A binder for this site faces a problem of mixed chemistry. The target, the MlaB component of an ABC-type transporter from Celerinatantimonas, offers helices whose greasy and aromatic side chains lie among polar and charged ones. Covering the greasy parts can pay, but stripping water from a polar group without giving it a partner has a cost.

Target: MANGSFARIDDQVLGFTGCWTMATVRELWEQLSTESFNCADLEKIEQIDSAGLAAIITALLSGHDSEEINLRHCPESIKPLVTLYGFEPYLIHSSETGLTAE

Starting binder, an 88-residue miniprotein: SLKYAEIVFDVKKQKITIRRSETLDFEGIPVISFEIDFEDIKENNYTEDDGLFYLEMNVKLFEKLGYDLLEKSIKDGIIRAVLRKRKN

In silico complex, binder last:
């Protein structure tokens, strides 16, 4: 499946689009792994599973501590997986105190 | 506290399971789990190499979240890793 993509929408923000699943992530990872960003915008994600989420969060954590990153517009369907990773406290940054730069 | 994590890719069943547990008994309590069954997507035929890619990506993620890898194995089409959260 070749309909996943990402693009830089701000200095530290990448927007993720389309399908980010086990079927697509291997091809997407090679380019994503070279990017530096601290915010992932998931508004345009159409389909995502644990492989896609792991790739996105791993890329976020490549150059930044977990306290400095943000995940925007996280689909409700993957919030249980975010909780399973123990990552939920770091994904609600813009309306809460103290844990992130932004 | 759920300090242990297990990641399993079962090639024969085409299934991924991720679990977190207080102990190394991932079938016990307390455990939380997430499972994807790829057989419902008929065009999927993930290989052992695909499973290794998935497993290694998740191991990398857990390591960045403060976990140490305790075990990694490939046996009889089961690709498995176990991790433990580092103490502060």
């Amino acid at each position: 499946m070749a309909n996943g993509s990402f693009a830089r929408i701000d200095d530290q923000v990448l927007g993720f689009t389309g399908c980010w699943t086990m079927a697509t992530v291997r091809e997407l990872w090679e380019q994503l792994s070279t990017e530096s960003f601290n915010c992932a915008d998931l508004e345009k994600i159409e389909q995502i599973d644990s492989a896609g989420l792991a790739a996105i969060i791993t890329a976020l954590l490549s150059g930044h501590d977990s306290e400095e990153i943000n995940l925007r517009h996280c689909p409700e369907s993957i919030k249980p997986l975010v909780t399973l990773y123990g990552f939920e406290p770091y994904l609600i940054h813009s309306s809460e105190t103290g844990l992130t730069a932004e | 506290s759920l300090k242990y994590a297990e990641i399993v890719f079962d090639v024969k069943k085409q299934k991924i399971t991720i679990r977190r547990s207080e102990t190394l008994d991932f079938e016990g309590i307390p455990v939380i789990s997430f499972e994807i069954d790829f057989e419902d997507i008929k065009e999927n035929n993930y290989t052992e190499d695909d499973g290794l890619f998935y497993l290694e990506m998740n191991v990398k993620l857990f390591e960045k979240l403060g976990y140490d890898l305790l075990e990694k194995s490939i046996k009889d089409g089961i690709i498995r890793a176990v991790l433990r959260k580092r103490k502060n």

All the structures and binding effects here are computed, not measured. Each mutant is made from, and compared with, the best design so far, called the template. Mutated positions are always the binder's.

## Positions 38, 57 and 65

Q: Is it worth combining F to Q at position 38, M to F at 57 and L to F at 65? The old residues touch, respectively, target M22; W29, A54 and A55; and L61 and Y85.

A: Probably not; binding is predicted to fall. Binder Q38 loses its contact, F57 adds target T58, and F65 trades target Y85 for S66, F87 and Y90. No single mutation can be blamed.

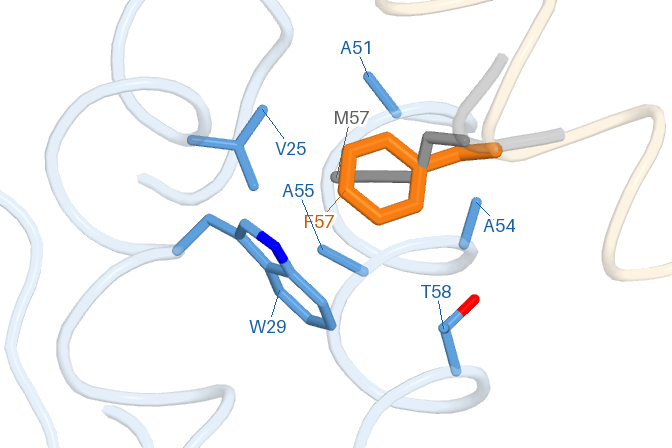
M to F at 57 near target W29, A54 and T58, with the old side chain gray, the new orange and the target blue. The close-ups each come from a single predicted structure, whose polar contacts are dashed; some don't hold up in repeat predictions, and the text doesn't count them.

## Position 34

Q: Does F to L at position 34, a strand residue resting on target S50 and L81, help or hurt?

A: Seemingly neither; predicted binding holds, and the template stays. Leucine keeps target L81 and swaps S50 for L84, suggesting the ring is dispensable.

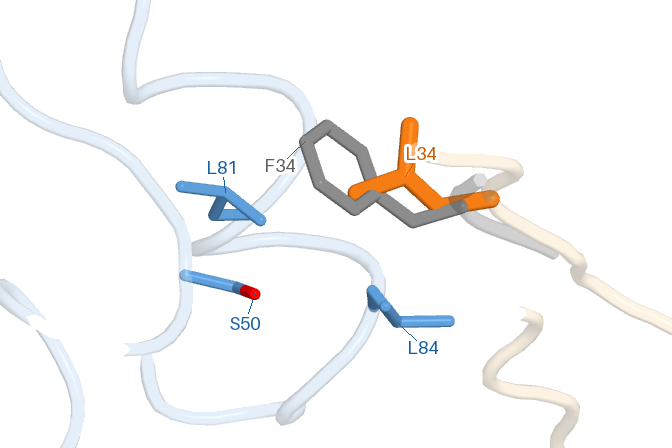
F to L at 34, with target S50, L81 and L84.

## Positions 32 and 36

Q: Do I to E at position 32 and I to M at 36 make the binder less effective? The first isoleucine touches target L84, the second D49 and S50.

A: No, more effective in the prediction, and this becomes the template. Binder E32 only grazes target T83 and L84, while M36 keeps just D49. The contacts don't explain the gain.

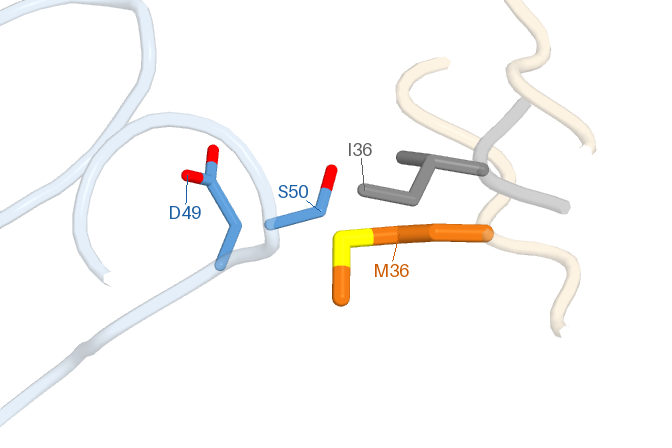
I to M at 36, with target D49 and S50.

## Position 60

Q: Is K to L at position 60 worth making? The lysine, on the binder's helix, lies against target T58.

A: Probably, yes. A gain is predicted, and the leucine is kept. It also touches target T58, perhaps covering the threonine's methyl group without bringing a charge along.

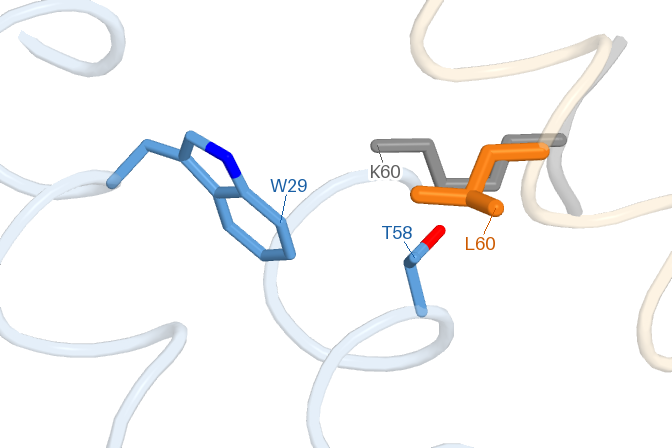
K to L at 60, with target W29 and T58.

## Position 18

Q: Does I to F at position 18 tend to improve or spoil binding? This strand residue meets target L84 and Y85.

A: It spoils predicted binding badly. The ring keeps those partners and adds target L81, but may be too bulky for the space.

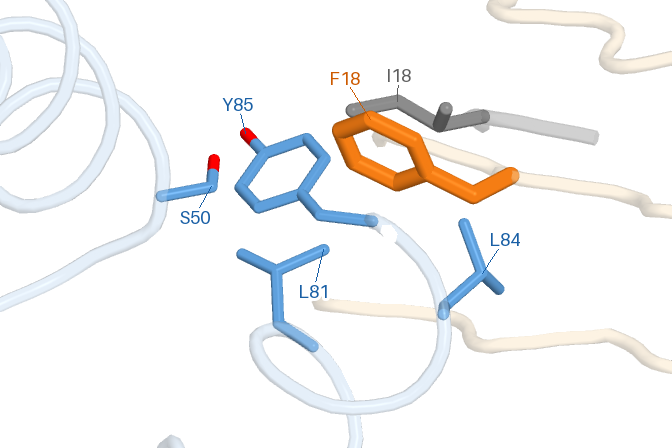
I to F at 18, with target L81, L84 and Y85.

## Position 36

Q: Does M to L at position 36, beside target D49 and S50, weaken the binder?

A: Yes, greatly, by prediction. Leucine touches only target D49. Methionine's flexible, unbranched chain may fit this polar spot better.

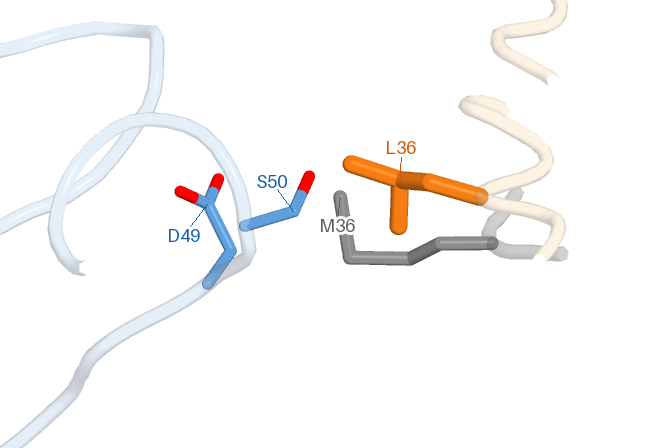
M to L at 36, with target D49 and S50.

## Positions 18 and 79

Q: What about I to F at position 18, against target L84 and Y85, plus I to V at 79, which has no lasting target contact?

A: Binding is predicted to fall. Binder F18 adds target S50 and L81, and V79 stays uninvolved. Binder M57 and K64 lose contacts, perhaps because the ring disturbs the helix's fit.

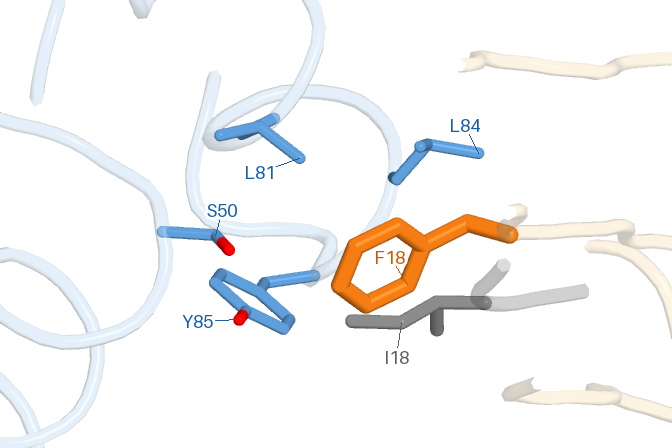
I to F at 18, with target S50, L81, L84 and Y85.

## Positions 46, 54 and 65

Q: How do Y to L at position 46, Y to Q at 54 and L to E at 65 affect binding? Both tyrosines touch target M22. The first also hydrogen-bonds to target A23's backbone, the second to S50, and the leucine touches target L61.

A: They improve predicted binding, and all enter the template. Binder L46 keeps target M22, and E65 meets target F87. Binder Q54 keeps the bond to target S50 and adds one to A51's backbone, while binder I41 gains a backbone bond to target Q47. Better polar pairing may help, but the credit is shared.

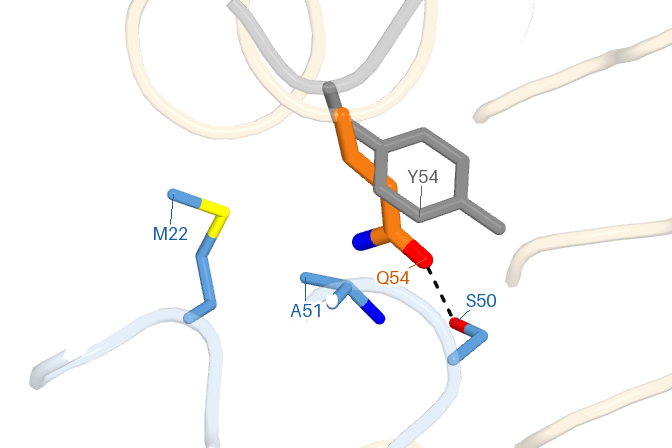
Y to Q at 54, with target M22, S50 and A51.

## Position 57

Q: Is the binder less effective with M to E at position 57? The methionine nestles among target W29, A54, A55 and T58.

A: Yes, far less in the prediction, which finds no reliable bound arrangement. Burying a charge in this largely nonpolar patch is the likely cost.

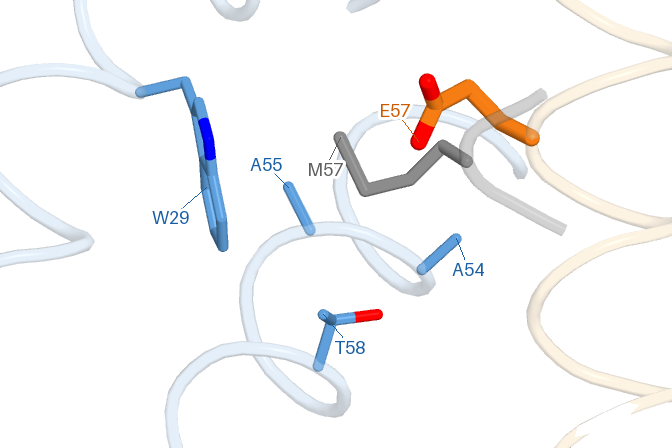
M to E at 57, with target W29, A54, A55 and T58.

## Positions 18, 27 and 51

Q: Is it worth joining I to F at position 18, E to D at 27 and G to M at 51? Only the isoleucine touches the target, at L84.

A: Probably not; a large loss is predicted. Binder F18 adds target S50, L81 and Y85, while the others stay off the interface. The ring is the suspect, given its effect alone.

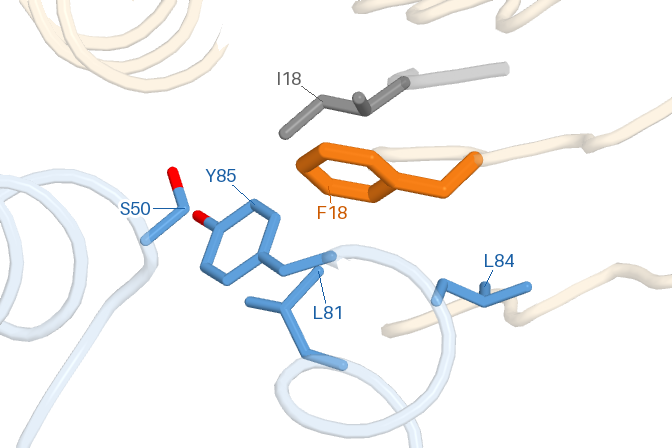
I to F at 18, with target S50, L81, L84 and Y85.

## Positions 36, 57 and 77

Q: Do M to L at position 36, M to Q at 57 and G to D at 77 help or hurt? The first methionine touches target D49, the second the W29 patch, and the glycine nothing steadily.

A: They hurt predicted binding severely, and the binder shifts. Binder L36 moves to target Q47, and D77 stays clear. Binder Q57 hydrogen-bonds to target T58 but leaves W29, A54 and A55. Losing either methionine could account for it.

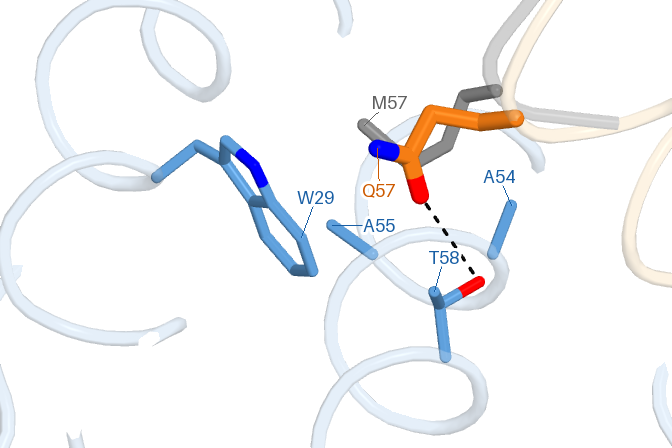
M to Q at 57, with target W29, A54, A55 and T58.

## Position 38

Q: Does F to V at position 38, a loop residue against target D49, weaken binding?

A: Yes, a steep drop is predicted. Valine makes no lasting contact, and binder I41 loses its bond to target Q47. The ring may brace this loop.

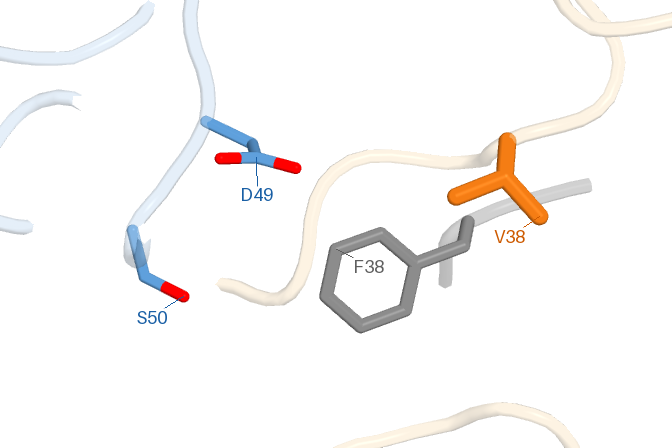
F to V at 38, with target D49 and S50.

## Position 65

Q: Is E to R at position 65, next to target F87, worthwhile?

A: Not for binding; little change is expected, so glutamate stays. Arginine adds target L61 and hydrogen-bonds to the backbone of Y85 and G86, but binder I41's bond disappears. This spot seems to tolerate either charge.

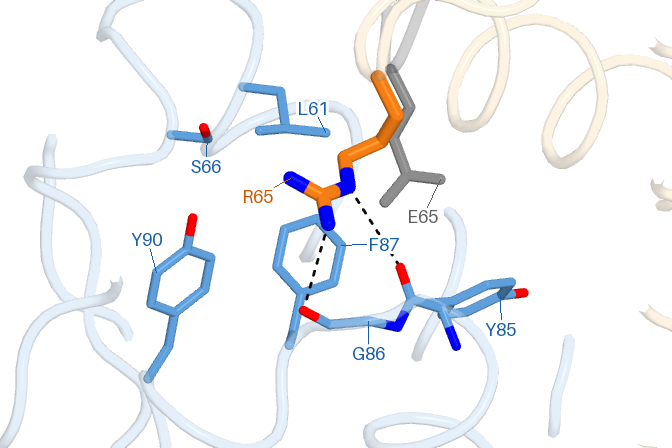
E to R at 65, with target L61, Y85, G86 and F87.

## Positions 18 and 64

Q: Which way do I to V at position 18 and K to M at 64 move binding? The isoleucine touches target L84, the lysine T58, L61 and S62.

A: Down, in the prediction. Binder V18 adds target L81, but M64 loses target T58 and binder M57 leaves target W29. Looser helix packing may be responsible.

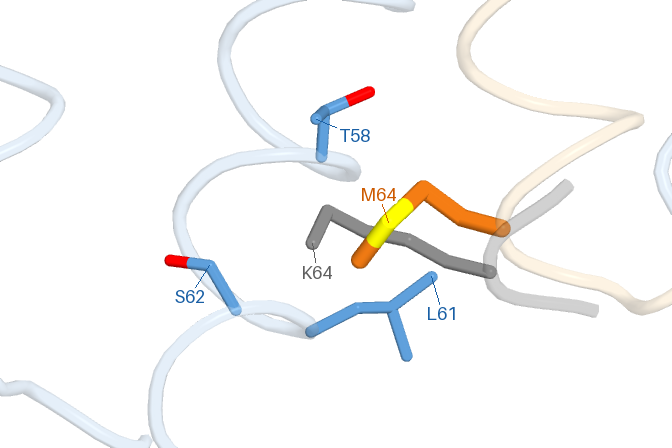
K to M at 64, with target T58, L61 and S62.

## Positions 18, 50 and 58

Q: Do I to E at position 18, D to Y at 50 and N to Q at 58 impair the binder? The originals respectively touch target L84, form a salt bridge with R26 and hydrogen-bond to Y85.

A: Yes, drastically by prediction, and the model cannot place the binder with confidence. Burying a charge, losing the salt bridge or lengthening the amide could each contribute.

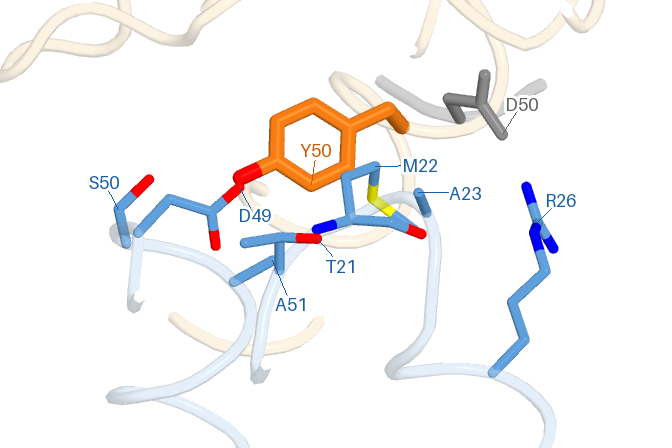
D to Y at 50, laid onto the template's pose, with target M22, R26 and D49.

## Positions 42, 43 and 65

Q: Are K to G at position 42, E to M at 43 and E to L at 65 worth making? The lysine has no steady partner. Binder E43 touches target T21 and the like-charged D49, and E65 touches target F87.

A: Probably, yes. A gain is predicted, and all are kept. Binder G42 makes no contact, M43 adds target M22, and L65 adds target L61. Relieved repulsion and extra nonpolar packing are plausible reasons, though neither is isolated.

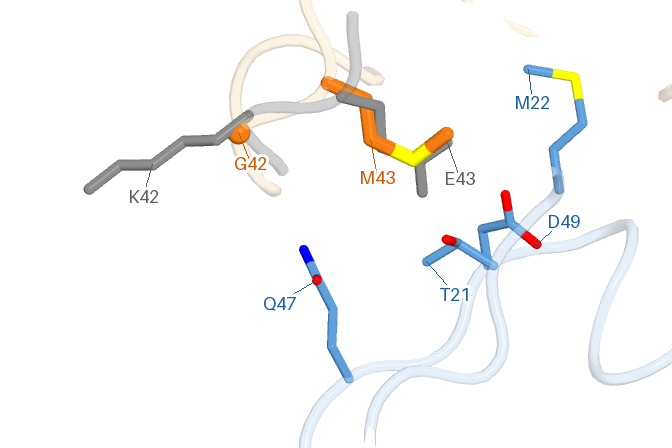
E to M at 43 and K to G at 42, with target T21, M22, Q47 and D49.

## What the target wants

That mutant is the best overall, with a confidently modelled interface and far better predicted binding than the start.

Final binder: SLKYAEIVFDVKKQKITIRRSETLDFEGIPVESFEMDFEDIGMNNLTEDDGLFQLEMNVLLFEKLGYDLLEKSIKDGIIRAVLRKRKN

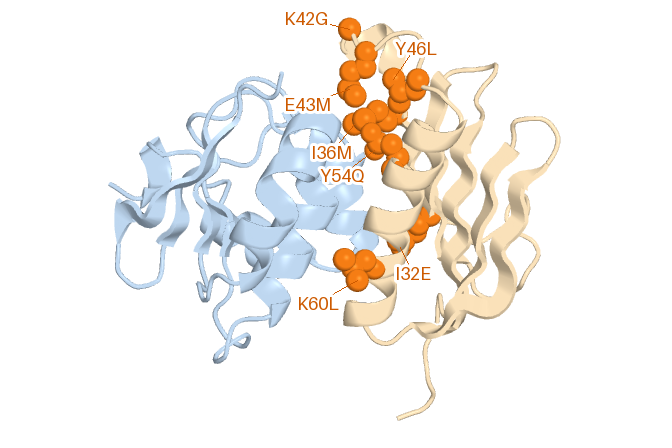
The final complex, target pale blue and binder pale orange, with side chains changed from the start as orange spheres.

The predictions favor a nonpolar helix face, with binder M57 and L60 over target W29, F53 over V25, and L61 and F62 against Y85. On the strands, they favor isoleucine at 18 against target L81 and L84, and either phenylalanine or leucine at 34. Near target D49, they favor binder M36, F38 and an uncharged residue at 43.

The best design also pairs polar groups, though none of these pairs is tested alone: binder D50 with target R26, Q54 with S50 and A51, N58 with Y85, R20 with L84's backbone, and I41's backbone with Q47. Position 65 looks permissive.

The predictions disfavor a ring at 18, leucine at 36, valine at 38 and a charged or polar residue at 57. Extra contacts seem to help only when the side chain fits.